The target was a bacterial plasmid stabilization protein: MNKFHVVLTDHAIADLKGIAKNLRDQIHQDLKTLECTPFPTGSLIKRLKGFRPPVYRLRSGDFRVLYHIGEETVTILSLIDRKELERAIKRLKI

The starting binder was a nanobody of 119 residues: EVQLVESGGGVVQPGGSLRLSCAASGSGIILNKAYWYRQAAGIERELIATITTRGRTKYVDSVKGRFTISRDNSENTMYLQMNSLRAEDTGLYYCAAALRSGNFAHLYWGQGTLVTVSS

Folding the sequences together gives this model.
């Protein structure tokens, strides 16, 4: 059974520090689901267009978690308020 | 505090060999997936080799057959053996690794070690 290691980048850690503790705890629970099911299903996970390698988005309340899927890892790139998603996508294309 | 510390860079002649090391420091940490990158002057940083927790390796075509990534889990250290070095291998070599000490792993980067291949 495939299980992915969830890996936080420095950027993602900094994003989490700016969020209230109760919301961070919910986000951590949602991140844990990526250990087993990181691929698109329903409305919670979508592949973002225009990225190479592919970037995915997980919905967690009012936040969006951007991540990459590797061979055995899910790398959390950024966590942002849904209103700021377009700016974060532009930053990640660099 | 957790750190990745690189060593082994230097000046070497074409056709020569060099072994880079990357050690994870800190107590209670587990080395997950690890990576070697390189950056030549004026070029974006390039991923050149990866090694999984189980030891499965992947390489970019330009280094296949010449470079070998390996790991020693008891020492939380990874290595890059570089053989048959060429001038185009000159650059700053970075290790990166996912290191776990809690619920999730965090990605850490070394500061880089310089490799110069010249006569």
């Amino acid at each position: 059974m495939n299980k992915f290691h969830v890996v936080l980048t420095d950027h993602a850690i900094a994003d989490l520090k700016g969020i209230a503790k109760n919301l961070r705890d919910q986000i951590h629970q949602d991140l844990k689901t990526l250990e087993c099911t990181p691929f698109p299903t329903g409305s919670l996970i979508k592949r973002l267009k225009g990225f190479r390698p592919p970037v995915y988005r997980l919905r967690s309340g009012d936040f969006r978690v951007l991540y990459h899927i590797g061979e055995e890892t899910v790398t959390i790139l950024s966590l942002i308020d849904r209103k700021e998603l377009e700016r974060a996508i532009k930053r990640l294309k660099i | 505090e957790v750190q990745l510390v690189e060593s082994g860079g230097g000046v070497v002649q074409p056709g020569g060999s060099l072994r880079l090391s990357c050690a994870a420091s800190g107590s209670g940490i587990i080395l997950n997936k690890a990576y070697w990158y390189r950056q030549a002057a004026g070029i974006e940083r390039e991923l050149i080799a990866t090694i999984t927790t189980r030891g499965r390796t992947k390489y970019v075509d330009s280094v296949k057959g010449r470079f070998t990534i390996s790991r020693d889990n008891s020492e939380n250290t990874m290595y890059l053996q570089m053989n048959s070095l060429r001038a185009e291998d000159t650059g700053l070599y970075y290790c990166a690794a996912a290191l776990r000490s809690g619920n999730f792993a965090h990605l850490y980067w070394g500061q880089g070690t310089l490799v110069t291949v010249s006569s």

The site centered on a target strand running from His5 to Leu8, flanked by helices bearing Ile13, His28, Leu31 and Lys32, and by an acidic loop bearing Glu71 and Glu72. The binder's CDR3 loop paired with the strand through backbone hydrogen bonds, while CDR1 and CDR2 lay near the acidic loop. Residues are numbered sequentially along each chain, not by an antibody scheme.

All structures and outcomes here were computed, not measured in a lab. Each design was compared with the baseline, the best design up to that point.

## Design 1: K33T

After K33T in CDR1, the interface was predicted to be far more stable, and this design became the baseline. The binder's Lys33 had only rested against target Thr73. Thr33 kept that contact, touched target Glu72 and hydrogen-bonded to it. Nearby, binder Arg56 settled against target Glu71, while binder Lys58 lost its salt bridge to that residue. A short hydroxyl side chain probably fitted here better than a long, flexible one, despite the acidic surroundings.

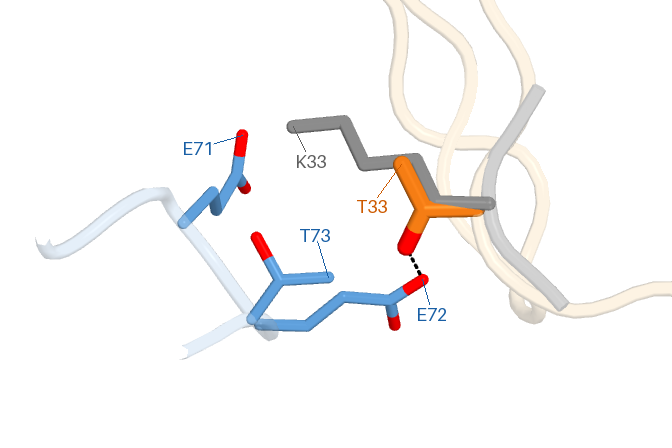
K33T, with the old side chain in gray, the new one in orange, and target Glu71, Glu72 and Thr73 in blue. Dashes in these pictures mark polar contacts in a single prediction; some don't hold up in repeat predictions, and the text doesn't count them.

## Design 2: R56H and F104E

With R56H in CDR2 and F104E in CDR3, the binder showed a large loss in predicted affinity. Its Arg56 had formed a salt bridge with target Glu71, and its Phe104 had nestled among target Val6, Leu8, His28, Leu31 and Lys32. The variant could not be placed reliably on the target. A charge in that largely hydrophobic pocket was a likely problem, though the two mutations were not separated.

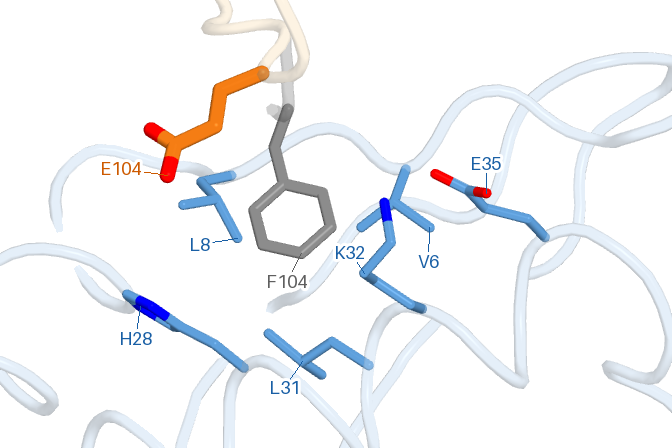
F104E laid onto the baseline's pose, near target Val6, Leu8, His28, Leu31 and Lys32.

## Design 3: F104T

The F104T mutation sharply decreased the binder's computed affinity. The ring's contacts with the target pocket gave way to an uncertain binding position. Threonine is uncharged, but it was probably too small and polar to bridge the target's strand and helix as phenylalanine had.

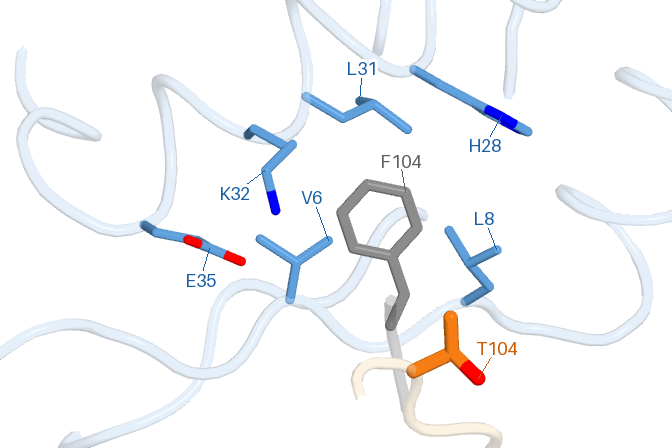
F104T laid onto the baseline's pose, near target Val6, Leu8, His28, Leu31 and Lys32.

## Design 4: F104L

The modelled interface was far less stable after F104L, and again no trustworthy pose emerged. Leucine preserves hydrophobic character, so the result suggested that the pocket also depended on the size or flat shape of the binder's Phe104.

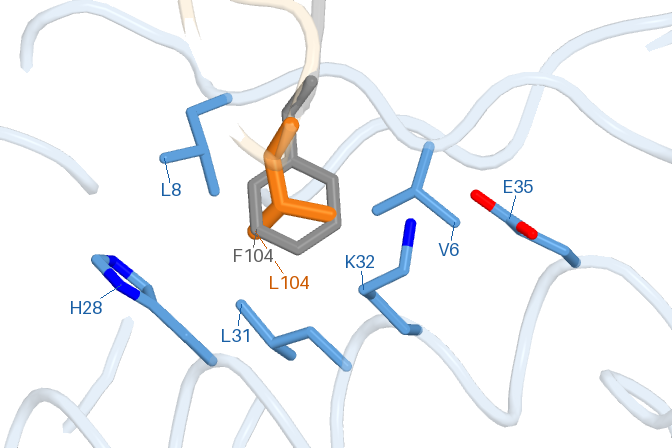
F104L beside target Val6, Leu8, His28, Leu31 and Lys32.

## Design 5: T33Y

After T33Y, predicted affinity fell far below the baseline. Binder Thr33 had fitted against target Glu72 and Thr73, whereas the tyrosine variant had no dependable placement. Tyrosine also offers a hydroxyl, but at the end of a bulky ring that this spot may have been unable to hold.

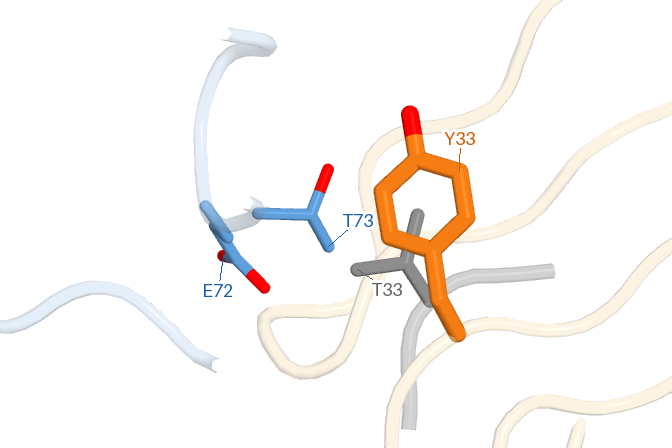
T33Y beside target Glu72 and Thr73.

## Design 6: T53S

Within CDR2, T53S increased the expected affinity and joined K33T in the baseline. Like threonine, Ser53 hydrogen-bonded to target Glu72 through both backbone and side chain, but it no longer pressed against that residue. Binder Asn32 also gained contact with target His5. Removing a methyl group may have let the loops settle more comfortably while preserving the hydroxyl.

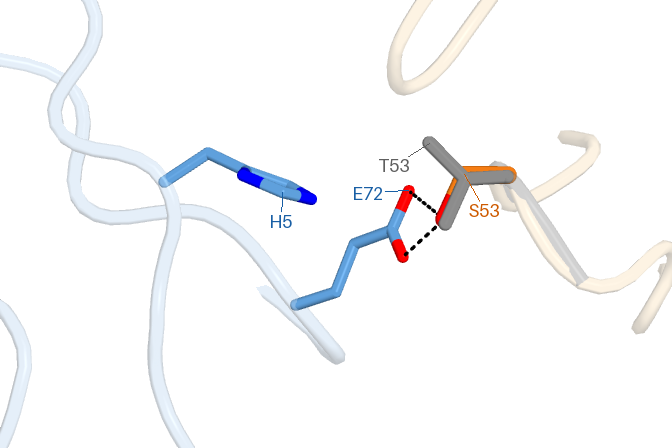
T53S beside target His5 and Glu72.

## Design 7: F104L with Ser53 present

On the updated baseline, F104L again left the predicted interface far less stable. This time the contacts could be read: binder Leu104 reached target Val6, Leu8 and Leu31, but lacked phenylalanine's contacts with His28 and Lys32. Leucine apparently filled only part of the pocket, leaving much of its helical side uncovered.

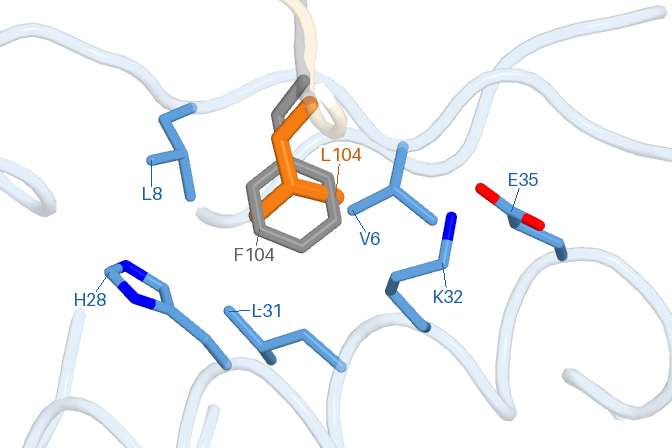
F104L near target Val6, Leu8, His28, Leu31 and Lys32.

## Design 8: N32L

With N32L in CDR1, the binder gained predicted affinity, and the mutation was carried forward. Leu32 lay against target His5, as asparagine had. Elsewhere, binder Thr33 added a backbone hydrogen bond to target Glu72, and binder Leu107 met target Thr9. Leucine may have covered the histidine ring better and subtly improved how the whole binder sat.

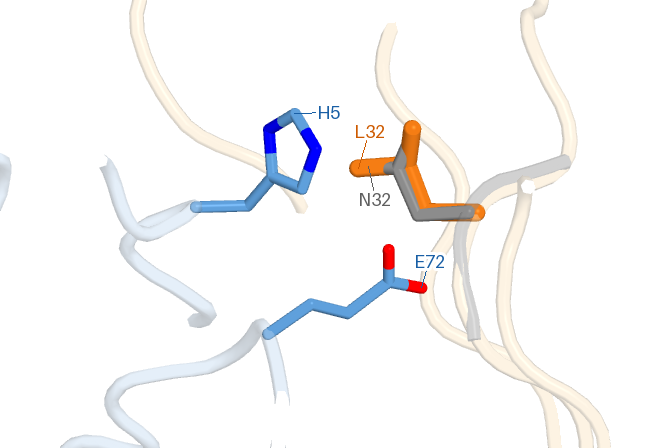
N32L beside target His5 and Glu72.

## Design 9: L107I

In CDR3, L107I decreased the modelled affinity. Ile107 retained the backbone hydrogen bond with target Leu8, but touched target Val7 instead of Thr9. Isoleucine branches closer to the backbone than leucine does, and that shape seemed to suit this end of the strand less well.

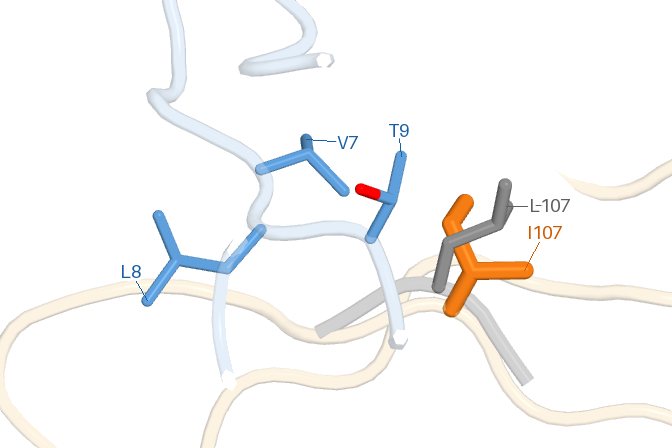
L107I beside target Val7, Leu8 and Thr9.

## Design 10: T52R and S53K

After T52R and S53K in CDR2, the computed interface was much less stable. Binder Thr52 had touched target Glu71 and Glu72, and Arg52 formed salt bridges with both. However, Lys53 lacked serine's side-chain hydrogen bond to Glu72. The binder also lost Thr33's backbone bond to Glu72 and Arg56's contacts with Glu71. Together, the two long side chains probably disrupted a close fit that added charge could not replace.

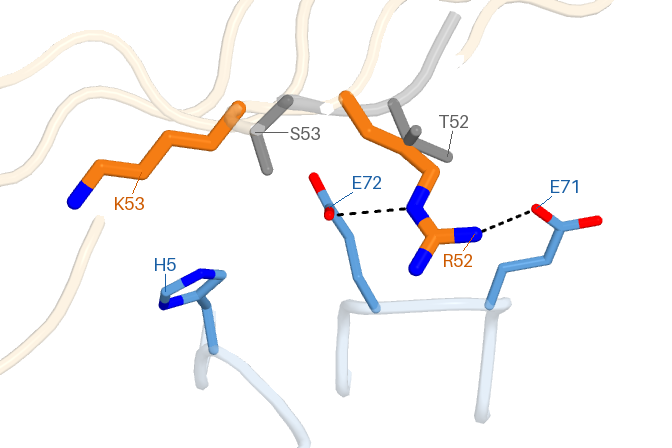
T52R and S53K beside target His5, Glu71 and Glu72.

## Design 11: S53L

With S53L, the binder lost predicted affinity relative to the baseline. Leu53 kept the backbone hydrogen bond to target Glu72 but had no hydroxyl to make the side-chain bond. Alongside the threonine comparison, this suggested that the position favored a side chain both small and able to hydrogen-bond.

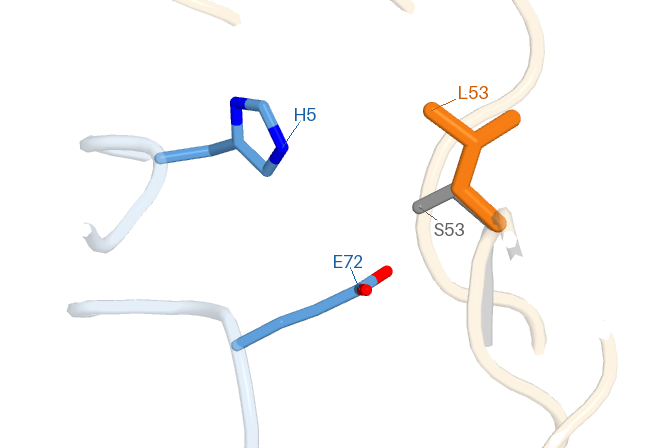
S53L beside target His5 and Glu72.

## Design 12: L32S and H106I

Combining L32S in CDR1 with H106I in CDR3 greatly decreased the expected affinity. Binder Ser32 still touched target His5. Binder His106 had contacted target Leu8 and Ile13, whereas Ile106 reached only Ile13. Binder Thr33 also stopped leaning on target Glu72. Looser packing could explain the loss, but neither mutation could be blamed individually.

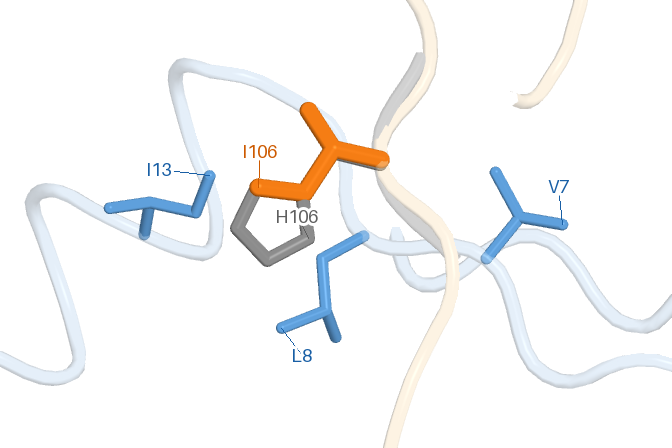
H106I beside target Val7, Leu8 and Ile13.

## Design 13: K58S

The interface after K58S in CDR2 was predicted to be about as stable as before, so the baseline kept lysine. Binder Lys58 had only grazed target Glu71, and Ser58 made no consistent contact. There was apparently little interaction to lose.

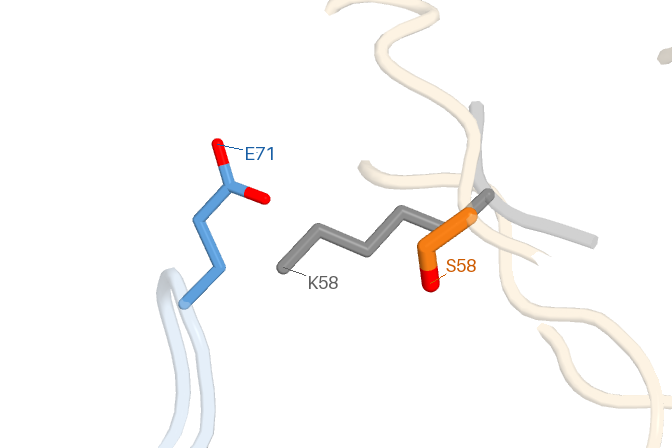
K58S near target Glu71.

## Design 14: N103E and H106I

After N103E and H106I in CDR3, the binder showed a gain in computed affinity, and both mutations entered the baseline. Binder Asn103 had merely brushed target Lys32 and Glu35. Glu103 lay against target His28 and Lys32, forming a hydrogen bond with the first and a salt bridge with the second. Ile106 again kept contact with target Ile13 but not Leu8. An acid facing this basic stretch of helix offered a plausible explanation, although the gain belonged to the pair, since neither mutation was tried alone.

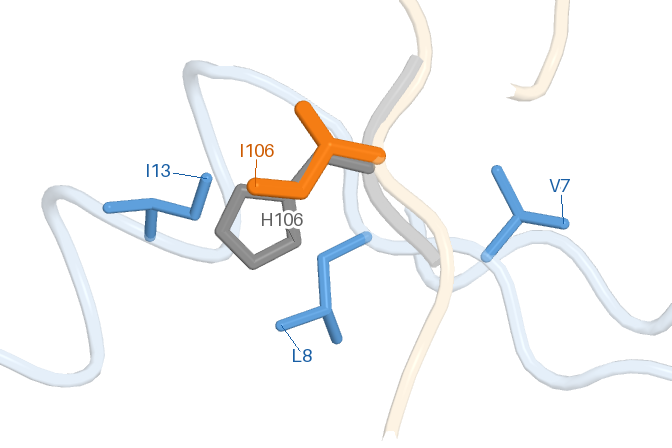
H106I near target Val7, Leu8 and Ile13.

## Design 15: R56G

R56G left the binder's predicted affinity essentially unaltered and was not retained. Gly56 gave up arginine's packing and salt bridge with target Glu71, and binder Glu103 lost its contacts with target His28. These losses did not explain the neutral result, which showed that a visible salt bridge need not count for much.

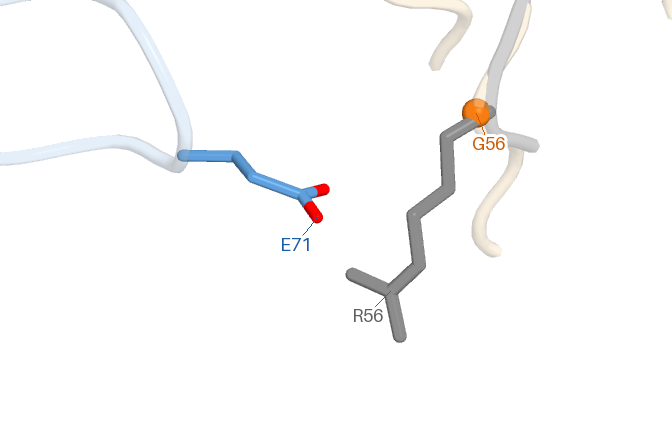
R56G near target Glu71.

## Design 16: R56S

With R56S, the modelled interface was about as stable as the baseline, which stayed unchanged. Ser56 replaced arginine's salt bridge and packing with a hydrogen bond to target Glu71. Surface polar contacts compete with water, which may be why the exchange mattered little.

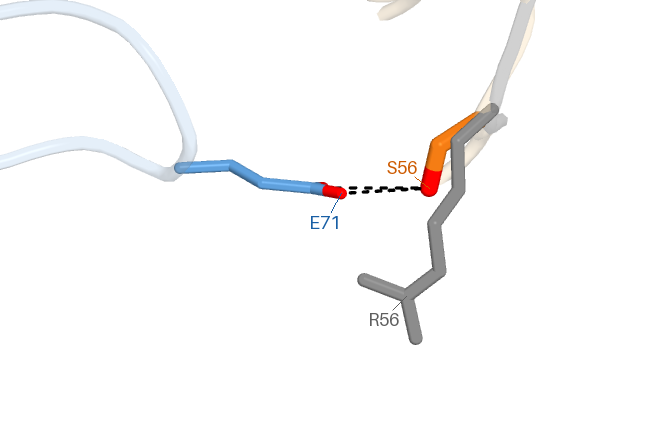
R56S near target Glu71.

## Design 17: L32H

After L32H, the binder roughly matched the baseline in expected affinity, and leucine stayed. His32 rested against target His5 just as Leu32 had. The position seemed to need enough surface to cover that ring more than it needed a strictly hydrophobic side chain.

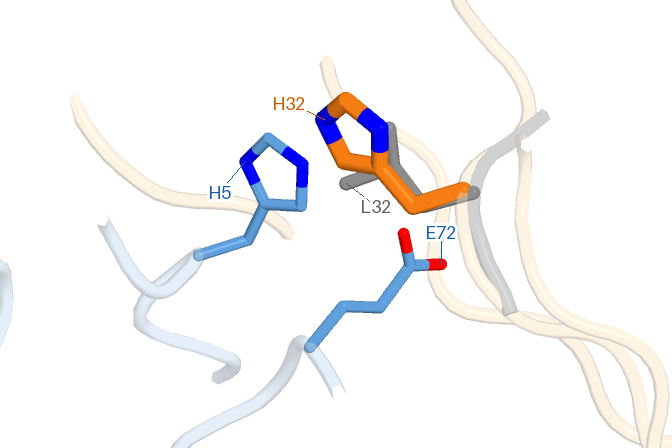
L32H beside target His5 and Glu72.

## Design 18: R56K

R56K did not appreciably alter computed affinity and was not carried forward. Lys56 preserved the packing and salt bridge with target Glu71, and binder Lys58 regained its own bridge to that glutamate. Adding a charge pair there appeared to matter as little as removing one.

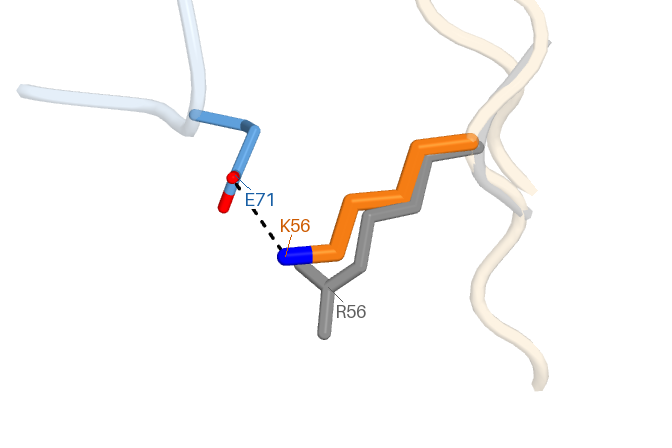
R56K near target Glu71.

## Design 19: F104V

The interface after F104V was predicted to be less stable. Where binder Phe104 had spanned the pocket, Val104 only skimmed target Leu8. Neighboring Glu103 also lost its contacts with target His28 and its packing against Lys32. The ring may therefore have both filled the pocket and held this part of CDR3 against the helix.

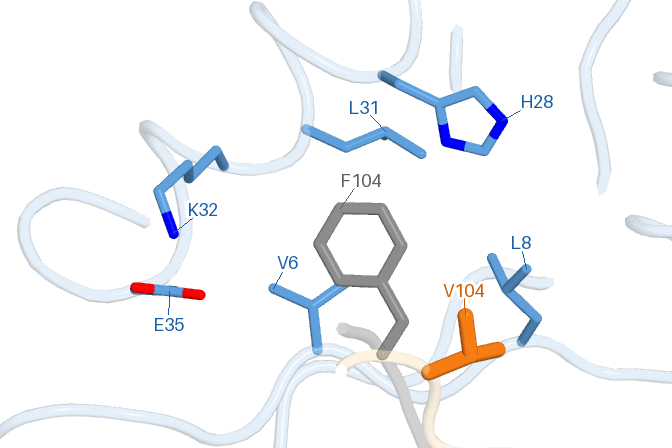
F104V beside target Val6, Leu8, His28, Leu31 and Lys32.

## What the predictions favored

The best design carried N32L, K33T, T53S, N103E and H106I. Its interface was modelled with confidence, and it was predicted to bind far better than the starting nanobody.

Its sequence was: EVQLVESGGGVVQPGGSLRLSCAASGSGIILLTAYWYRQAAGIERELIATITSRGRTKYVDSVKGRFTISRDNSENTMYLQMNSLRAEDTGLYYCAAALRSGEFAILYWGQGTLVTVSS

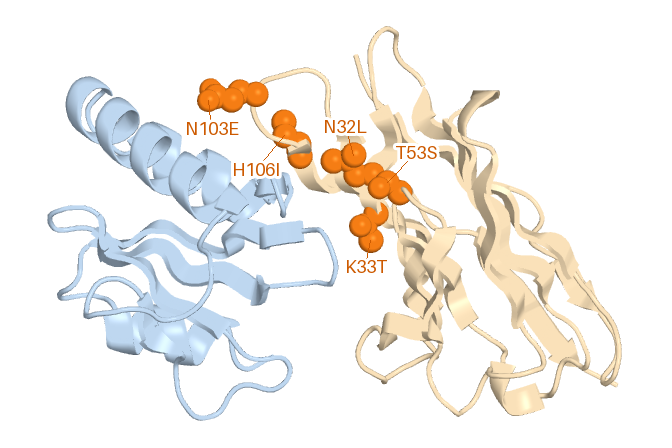
The final complex, with the target in pale blue, the binder in pale orange, and the side chains changed by N32L, K33T, T53S, N103E and H106I as orange spheres.

The predictions favored a CDR3 that paired with the target strand through the backbones of Ala105 and Leu107 and placed a large aromatic side chain, Phe104, in the pocket between strand and helix. Leucine was preferred to isoleucine at binder position 107. An acidic Glu103 facing target His28 and Lys32 was favored in combination with a hydrophobic Ile106 against target Ile13.

Around target Glu72, the preference was for small hydroxyl side chains, with threonine at binder position 33 and serine at 53. Binder position 32 did best with leucine or histidine against target His5. Binder positions 56 and 58, facing target Glu71, tolerated the loss of their positive charge.

The changes to avoid, by these predictions, were smaller or polar replacements for Phe104, long or bulky side chains at binder positions 33 and 53, and the pairing of L32S with H106I. Crowding the acidic loop with positive residues was also disfavored, as that part of the target appeared to reward close fit more than opposite charge.